The site on this DUF3102 domain-containing protein from Planktothrix sp. posed a problem of mixed chemistry: its helices present aliphatic and aromatic side chains right beside acids, lysines and amides. A binder had to cover the greasy surface without stranding those polar groups away from water.

Target sequence: AMLDNVAVAELTTASRKATSLANPFAVEGLDKDTFYGSLPPKKAGQLKDLELDTVQSVANDIKLKIKIGRNLIQAKKLLKHGEFVNWLKICFAWSEDTANNQMQLARAFENNPNIAKFKPT

Starting minibinder, 87 residues: QKSSKKKSLFLNFIEIFSGLLLVMEYEAEDSPKGKKLIRLAREFLSEIDENNLDDLIEFFNKFLAAISEDDVEELEDFLERFRRRRQ

The predicted pose of the binder on its target:
């Protein structure tokens, strides 16, 4: 699911080189390696694990939001308009506006079918 | 209509787009084009507000296409046109 931290860190480093990387003379550096290196090794290790878990959680949240929107699109196809609104209220206590927002997000991902990394199966 | 519907959708796209950019920072291989895509998206997101929902959706669609089709120039052109329209 998630790439290891090395590949993503390299991309992040390139994006931030002008700000933090290899500039020990900057008044204030926001360099991840320096930050972790300033901590006891055990604490740094725990934080790195939490960092990766958090990123994975963000990825999972995106996948779930897409799946919810897709489910709503399918449900709307099975129901008449007034029935869909009632179904949302009965099952989830959701407004039609809330459901529409989630469906529009899912449609944006479906309009780009080659984005398989974030498309739930 | 400039309604709470548009504001809610705008915030949803911002949340998802920001999360996608974060994940891409961790999942992308070392790629000059990947780095450029992330930079362009961050620039665009820093320049919009809730009145730019249509532009946000269009940019997001083009961004997703650029990931799979490696067409960064169309995204650059979009951003340039967006900036000129806002002048």
């Amino acid at each position: 699911a998630m790439l290891d931290n090395v590949a993503v860190a390299e991309l992040t480093t390139a994006s931030r080189k002008a700000t933090s990387l290899a500039n020990p003379f900057a008044v204030e550096g926001l360099d991840k390696d320096t930050f972790y290196g300033s901590l006891p090794p055990k604490k740094a290790g725990q934080l790195k694990d939490l960092e990766l878990d958090t990123v994975q959680s963000v990825a999972n949240d995106i996948k779930l939001k897409i799946k919810i929107g897709r489910n709503l699109i399918q449900a709307k196809k099975l129901l008449k308009h007034g029935e869909f609104v009632n179904w949302l209220k009965i099952c989830f206590a959701w407004s039609e506006d809330t459901a529409n927002n989630q469906m529009q997000l899912a449609r944006a991902f479906e309009n780009n079918p080659n984005i398989a990394k974030f498309k739930p199966t | 209509q400039k309604s709470s519907k548009k504001k809610s959708l705008f915030l949803n796209f911002i949340e998802i787009f920001s999360g996608l950019l974060l994940v891409m920072e961790y999942e992308a291989e070392d790629s000059p084009k990947g780095k450029k895509l992330i930079r362009l998206a961050r620039e665009f997101l820093s320049e919009i507000d809730e009145n730019n929902l249509d532009d946000l959706i269009e940019f997001f669609n083009k961004f997703l296409a650029a990931i799979s089709e490696d067409d960064v120039e169309e995204l650059e052109d979009f951003l340039e046109r967006f900036r000129r329209r806002r002048q």

The binder initially lay across the site with helices 1 and 3. Each variant was built on the current lead, at first the starting design, and compared with it. Mutations always refer to the binder, and their contact partners to the target. All structures and binding outcomes here are predictions, with no experimental measurements behind them.

## Variant 1

Leu22→Tyr + Glu27→Gln + Asp30→Phe changed two helix 1 residues that grazed target Val58 and Phe118, respectively, and a loop residue with no stable partner. The interface was predicted to bind worse. No reliable pose emerged, so the cause remained open.

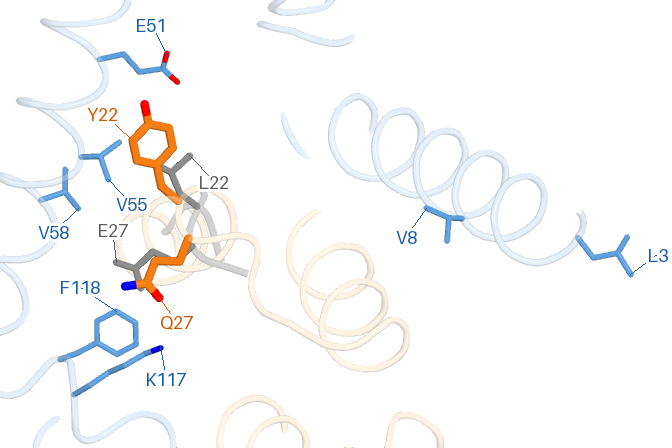
Leu22→Tyr and Glu27→Gln near target Val55, Val58 and Phe118, with old side chains gray, new ones orange and target residues blue. Dashes in these pictures mark polar contacts in a single prediction; the text follows the consensus of the predictions, so the two can differ.

## Variant 2

In Glu29→Ala + Asn61→Trp + Leu64→Tyr, the loop glutamate had no steady contact, Asn61 brushed target Ala108 and Asn112, and Leu64 rested on Ala108, Phe109, Asn112 and Ile115. Predicted affinity probably sank below the current lead's. The binder could not be placed confidently; two bulky rings may have crowded the helix 3 contact.

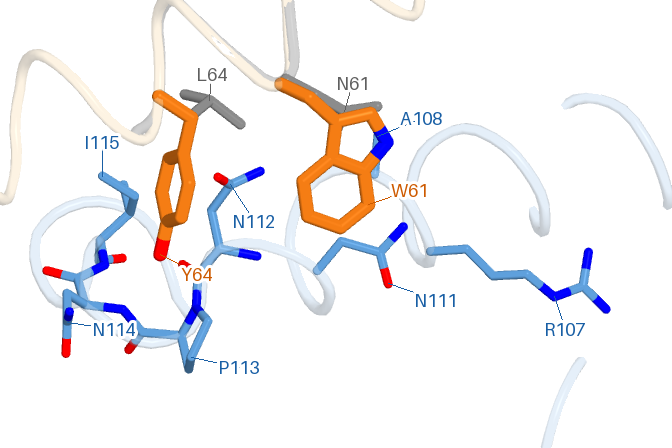
Asn61→Trp and Leu64→Tyr laid onto the earlier pose, near target Ala108, Asn112 and Ile115.

## Variant 3

Tyr26→Val + Lys35→Gly replaced a tyrosine that hydrogen-bonded to target Lys32 and Glu51 and lay against Glu51, Leu52 and Val55, along with a lysine that skimmed Ala14. Modelled binding was worse, and the pose uncertain. Valine lacks tyrosine's reach and hydroxyl, though glycine could also have loosened helix 2.

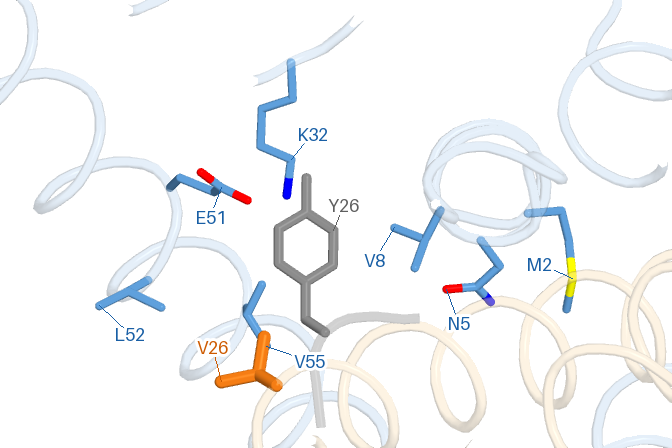
Tyr26→Val beside target Lys32, Glu51, Leu52 and Val55.

## Variant 4

Leu20→Ile + Leu22→Val + Ser68→Ala altered two leucines in marginal contact with target Ile62 and Val58, and a serine resting on Asn114. The computed effect on binding was unfavorable. With no dependable pose, there were no contacts to explain why such conservative mutations fared poorly.

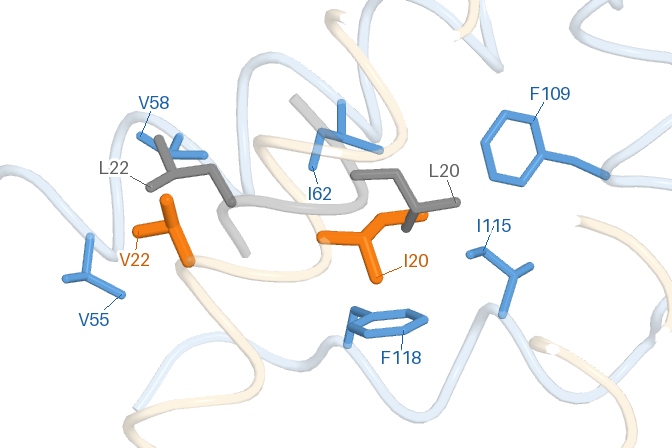
Leu20→Ile and Leu22→Val near target Val55, Val58, Ile62 and Phe109.

## Variant 5

Before Glu25→Asp + Glu27→Met + Phe60→His, the glutamates only grazed target Arg16 and Phe118, while Phe60 sat on Ala108 and Phe109. The new interface was predicted to bind better, and this became the current lead.

Met27 packed against target Lys117 and Phe118, His60 kept the phenylalanine's partners, and Asp25 had no steady contact. The pose shifted, bringing binder Leu9 onto target Leu105 and binder Phe13 and Phe17 onto Phe109, while Tyr26 lost its hydrogen bond to Glu51 and helix 3 gave up some contacts. More nonpolar burial along helix 1 plausibly outweighed those losses.

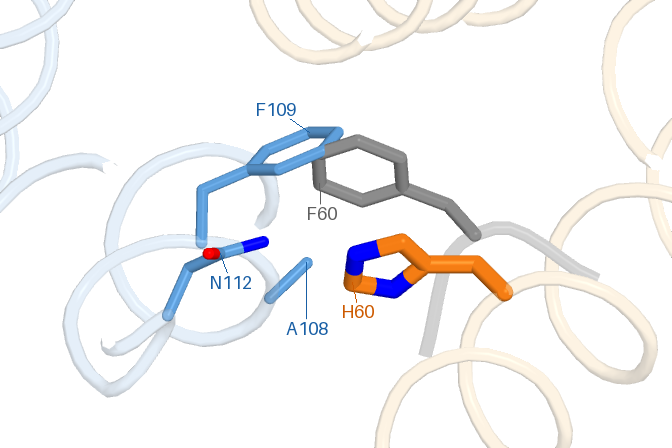
Phe60→His beside target Ala108, Phe109 and Asn112.

## Variant 6

Asn12→Glu + Ile16→Leu + Leu22→Ile all fell on helix 1, where Asn12 touched target Leu105, Ile16 contacted Ile62, Lys65, Leu105 and Phe109, and Leu22 met Val55. Predicted affinity probably rose, and all three mutations were carried forward.

Glu12 stayed on Leu105 while adding a salt bridge to target Lys65 and a hydrogen bond to Gln102. Binder Glu15 lost its own bridge to Lys65 but also escaped the like charge of target Asp61. Leu16 kept the same partners, and Ile22 eased off Val55. The benefit may have come from pairing Lys65 with a better-placed acid.

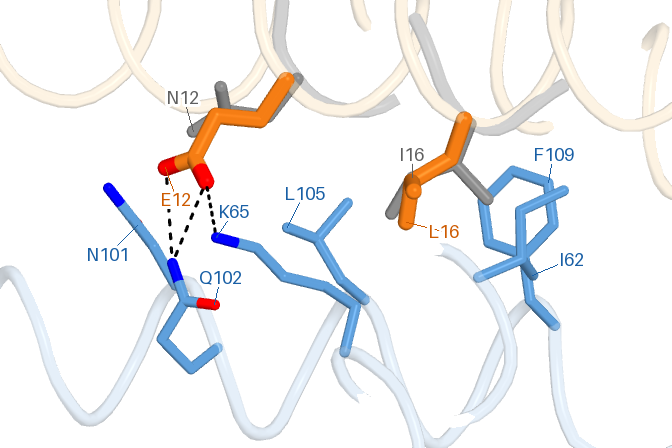
Asn12→Glu and Ile16→Leu among target Ile62, Lys65, Gln102, Leu105 and Phe109.

## Variant 7

Leu20→Phe + Tyr26→His replaced a leucine on target Asn112 and Ile115 and a tyrosine spanning Glu51, Leu52, Val55 and Phe118. Binding was expected to be worse. Phe20 added Asn114, but His26 retained only Val55, and binder Val23 slipped off target Ile115. The smaller ring apparently covered too little of the tyrosine's patch.

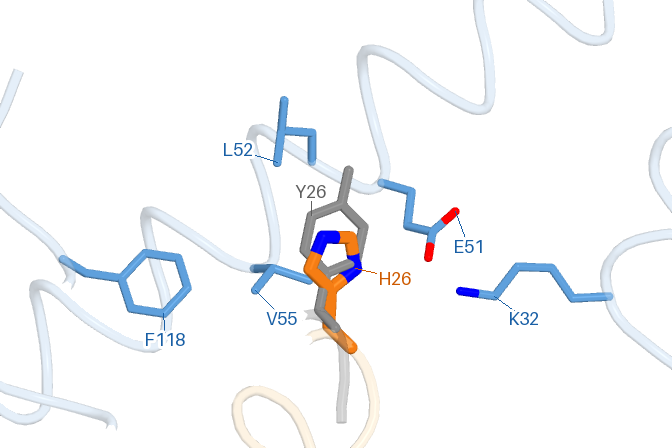
Tyr26→His near target Glu51, Leu52, Val55 and Phe118.

## Variant 8

In Lys5→Ser + Leu16→Tyr + Arg42→Ser, Lys5 brushed target Asp97 and Asn101, Arg42 had no regular partner, and Leu16 was nestled among Ile62, Lys65, Leu105 and Phe109. The predicted effect was strongly unfavorable, with no trustworthy pose. My suspicion fell on tyrosine, probably too large for a space that had accepted leucine and isoleucine.

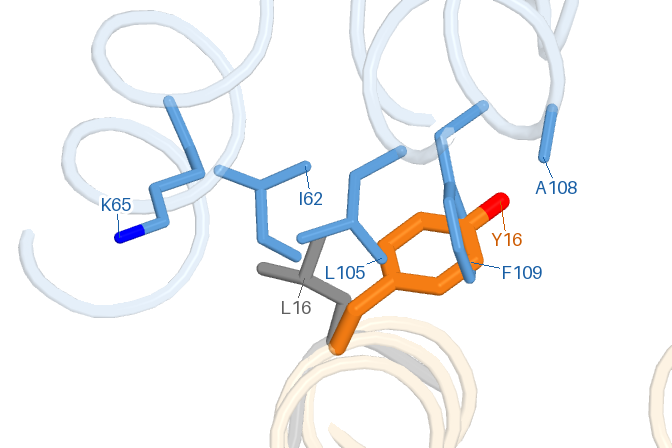
Leu16→Tyr laid onto the earlier pose, among target Ile62, Lys65, Leu105 and Phe109.

## Variant 9

Met27→Phe + Arg42→Tyr exchanged a methionine lying on target Asn114 and Phe118 and an arginine without stable contacts. The interface was modelled as binding far worse, and its geometry was unresolved. A rigid ring may not fit where methionine can bend, although this variant and the previous one both also lost Arg42, which might matter to the binder's fold.

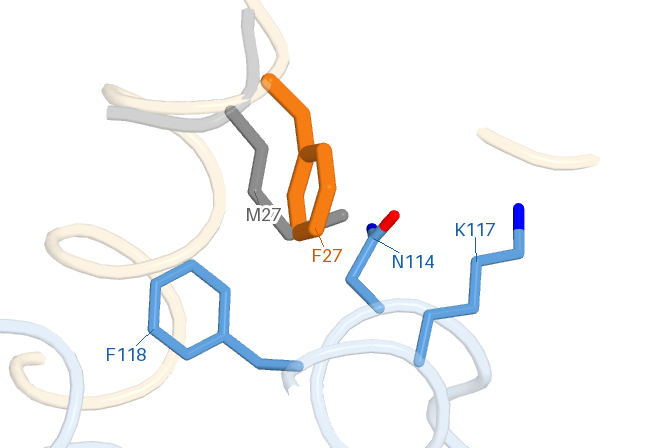
Met27→Phe laid onto the earlier pose, beside target Asn114, Lys117 and Phe118.

## Variant 10

Glu12→Asn + Phe13→Tyr + Asp25→Glu involved the glutamate contacting target Lys65, Gln102 and Leu105, a phenylalanine on Leu105, Ala108 and Phe109, and an unengaged aspartate. Computed affinity probably fell far below the current lead's.

Neither Asn12 nor Glu25 held a contact, and Tyr13 left the nonpolar patch to hydrogen-bond with target Asn101. Binder Leu9 lost Asn101 and Leu105, and Leu16 lost Ile62. Because Asn12 and Glu25 had both occurred in earlier leads, the added hydroxyl was a likely contributor, alongside the lost salt bridge.

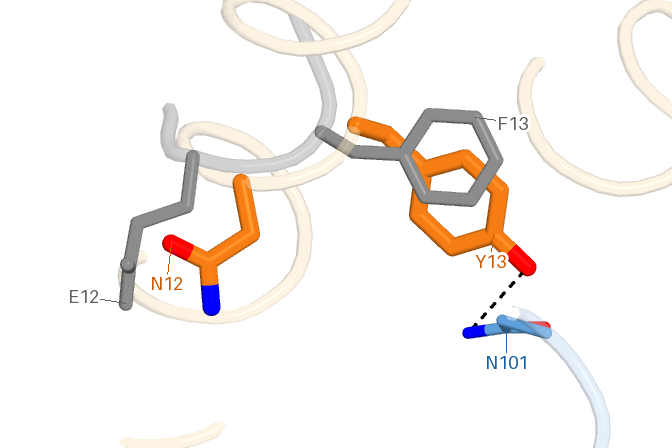
Glu12→Asn and Phe13→Tyr near target Asn101, with the old binder laid onto the new pose.

## Variant 11

Lys5→Gly + Gly19→Lys removed a lysine that skimmed target Asp97 and Asn101 and placed one where glycine had scarcely reached Val58 and Ile62. Predicted binding was better, making this the current lead.

Lys19 lay along target Val58, Asp61 and Ile62 and formed a salt bridge with Asp61. Gly5 only grazed Asn101, and binder Leu20 gained target Phe109. Lysine seemed well matched here, with methylenes to cover the nonpolar side chains and an amine for the neighboring acid.

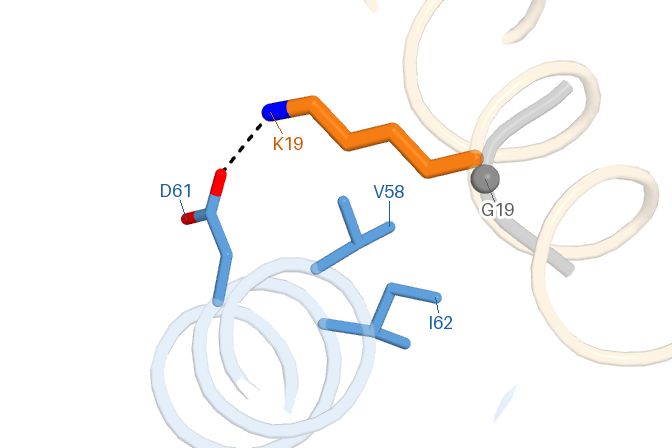
Gly19→Lys against target Val58, Asp61 and Ile62.

## Variant 12

Glu12→Leu + Met27→Ala + Glu47→Val changed the partner of target Lys65, Gln102 and Leu105, the methionine on Asn114, Lys117 and Phe118, and a glutamate with no steady contact. The modelled effect was unfavorable. Leu12 kept only Leu105, and Ala27 only Phe118. Binder Lys19 now sat near target Lys65, suggesting that Glu12 had also been offsetting repulsion between the two lysines.

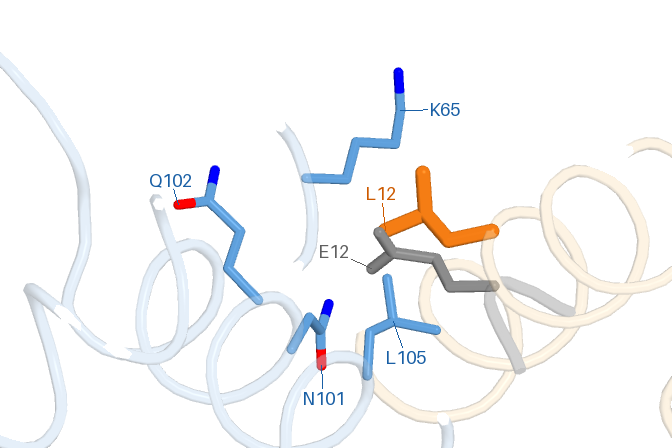
Glu12→Leu near target Lys65, Gln102 and Leu105.

## Variant 13

Gly5→Asn + Tyr26→Glu replaced a glycine at the edge of target Asn101 and the tyrosine on Glu51, Leu52 and Val55. The interface was predicted to bind much worse and gave no convincing pose. Glutamate would have removed the aromatic cover and put a negative charge beside Glu51, a plausible double penalty.

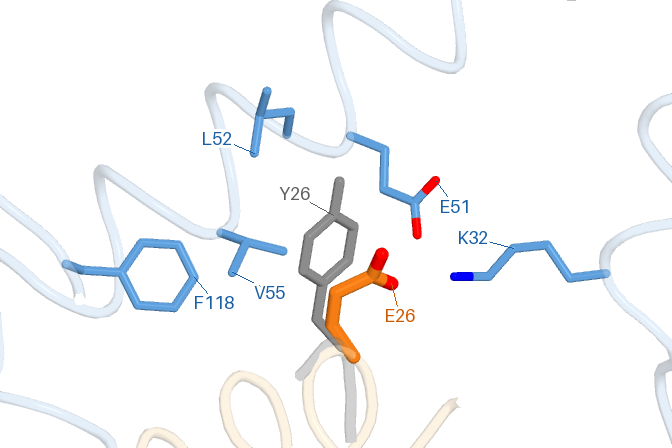
Tyr26→Glu laid onto the earlier pose, near target Lys32, Glu51, Leu52 and Val55.

## Variant 14

Ahead of Lys19→Phe + Leu20→Phe + Ile22→Leu, Lys19 bridged to target Asp61 across Val58 and Ile62, Leu20 contacted Phe109, Asn112 and Ile115, and Ile22 grazed Val55. Expected affinity probably dropped below the current lead's.

Phe19 still covered Val58 and Ile62 but could not pair with Asp61, Phe20 lost Phe109, and Leu22 met Val58. New hydrogen bonds from binder Tyr26 to target Glu51 and from His60 to Asn112 apparently did not compensate.

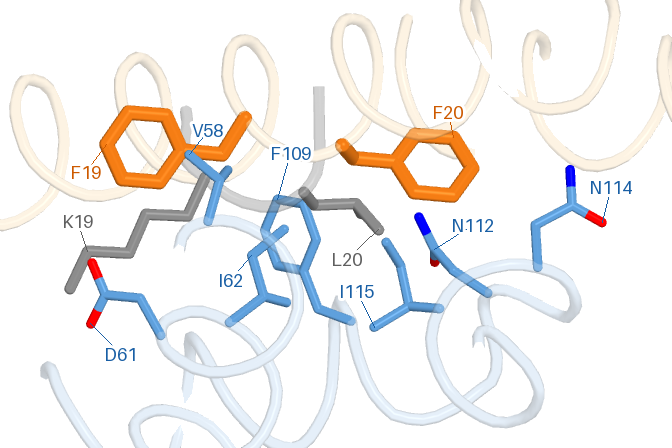
Lys19→Phe and Leu20→Phe near target Val58, Asp61, Ile62, Phe109 and Ile115.

## Variant 15

Leu9→Ile + Leu16→Gln + Glu29→Lys affected a leucine on target Asn101, Gln104 and Leu105, another among Ile62, Lys65, Leu105 and Phe109, and an unengaged loop residue. Computed binding was worse. Ile9 kept its partners and Lys29 found none, while Gln16 lost Leu105. Burying an amide among largely nonpolar neighbors was the likeliest cost.

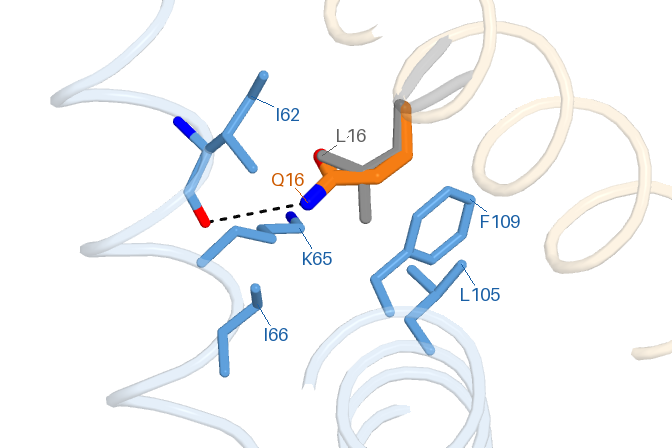
Leu16→Gln among target Ile62, Lys65, Leu105 and Phe109, with the old binder laid onto the new pose.

## Variant 16

Phe13→His + His60→Tyr + Ile67→Thr altered two rings that shared target Ala108 and Phe109, with Phe13 also on Leu105, and an isoleucine brushing Asn114. The predicted effect was severely unfavorable.

The binder took a different pose, with His13 on target Asn101, Tyr60 skimming Asn101 and Leu105, and Thr67 on Asn112 and Pro113. Like tyrosine before it, histidine at position 13 left the nonpolar patch, suggesting that this spot disfavors polar rings.

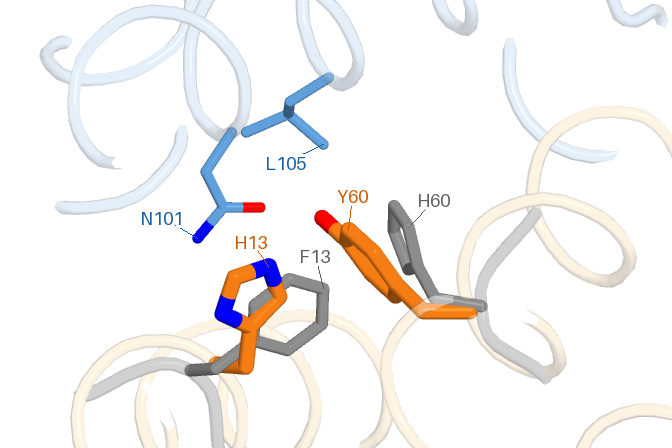
Phe13→His and His60→Tyr near target Asn101 and Leu105, with the old binder laid onto the new pose.

## Variant 17

In Ser3→Asn + Lys19→Met + His60→Trp, the serine had no stable contact, the lysine lay over target Val58 and Ile62 to reach Asp61, and the histidine sat on Ala108 and Phe109. The interface was expected to bind far worse.

Met19 preserved the packing and added Lys65, but without a charge. Trp60 stayed on Phe109 and hydrogen-bonded to the Ala108 backbone. In the shifted pose, binder Glu12 lost its bridge to Lys65 and Phe17 left Phe109. Losing two salt bridges probably hurt, and the larger ring may have displaced helix 1.

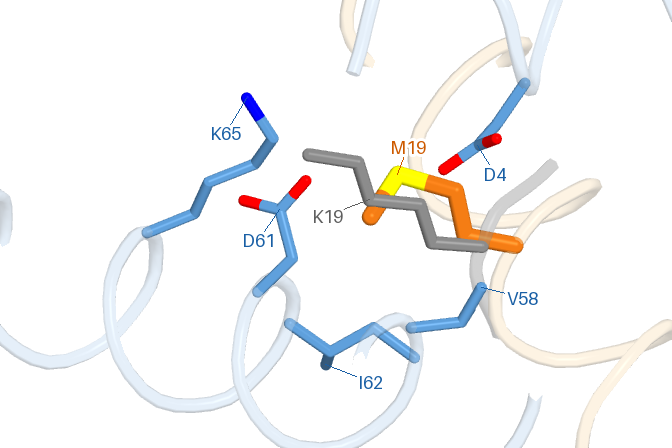
Lys19→Met beside target Val58, Asp61, Ile62 and Lys65.

## Variant 18

Lys2→Ser + Ser8→Glu + Met24→Glu changed a lysine with no steady partner, a serine grazing target Asn101, and a methionine on Asn114. Modelled affinity probably climbed, and the variant became the current lead.

Glu24 stayed against target Asn114 and hydrogen-bonded to both it and Asn112. Ser2 bonded to Asp97 and binder Gln1 to Asn101, while Glu8 merely brushed Thr98 and Asn101. Satisfying polar groups at two edges of the site plausibly accounted for the gain.

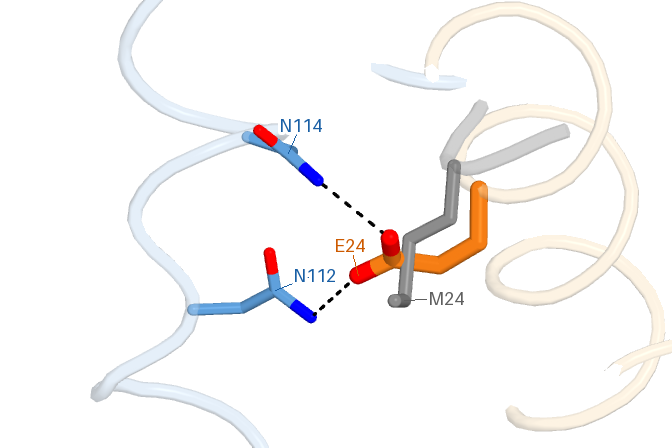
Met24→Glu beside target Asn112 and Asn114.

## Variant 19

Gln1→Leu + Glu24→Ala + Arg39→Lys replaced the hydrogen-bond partner of target Asn101, that of Asn112 and Asn114, and an arginine resting on Phe25. Predicted binding was worse. Leu1 only skimmed Asp97, Asn101 and Gln104, and neither Ala24 nor Lys39 held a contact. The lost hydrogen bonds probably mattered, though their shares could not be separated.

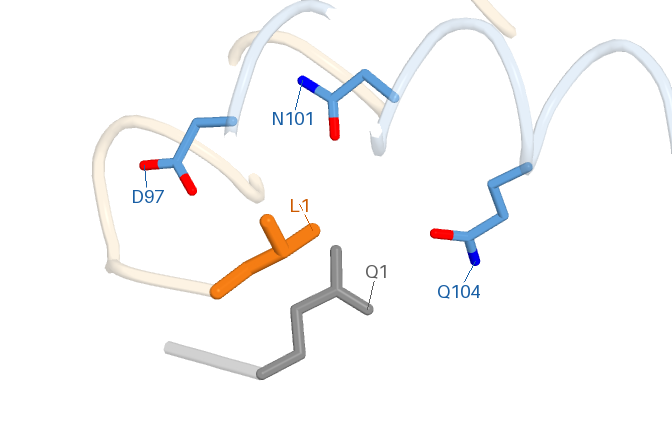
Gln1→Leu near target Asp97, Asn101 and Gln104.

## What the target wants

The best design was variant 18, combining the mutations of variants 5, 6, 11 and 18. It had a confidently modelled interface and was predicted to bind far better than the start.

Final sequence: QSSSGKKELFLEFIELFSKLLIVEDYMAEDSPKGKKLIRLAREFLSEIDENNLDDLIEFHNKFLAAISEDDVEELEDFLERFRRRRQ

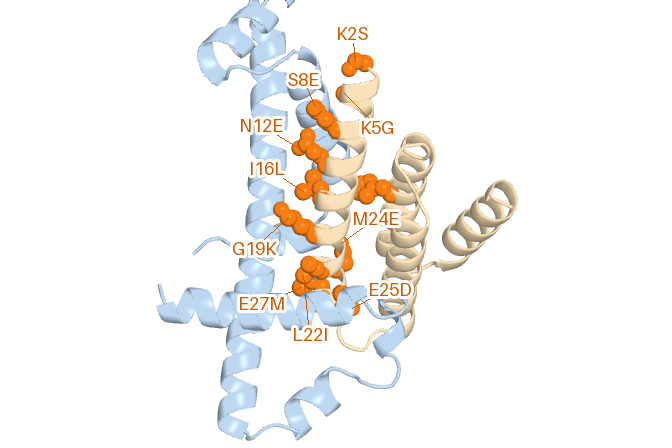
The final complex, with the target pale blue, the binder pale orange and side chains that differ from the start as orange spheres.

Since mutations always came in groups, individual preferences are inferences. The predictions favored a nonpolar face on helix 1: binder Leu9, Phe13, Leu16, Phe17 and Leu20 over target Leu105 and Phe109, and Val23 over Val58, Ala59 and Phe118. Beyond these, they favored Tyr26 on target Glu51, Leu52 and Val55, flexible Met27 on Asn114 and Phe118, and a compact ring at position 60 on Ala108 and Phe109.

Around that core, they favored polar side chains with specific partners: binder Glu12 for target Lys65 and Gln102, Lys19 for Asp61, Glu24 for Asn112 and Asn114, and Gln1 and Ser2 for Asn101 and Asp97.

The predictions argued against polar rings at binder position 13, bulk or polarity at 16, phenylalanine at 20 or 27, larger rings at 60, and smaller or acidic replacements for Tyr26. They also disfavored trading the charges at 12, 19 and 24 for nonpolar side chains, even where some packing survived.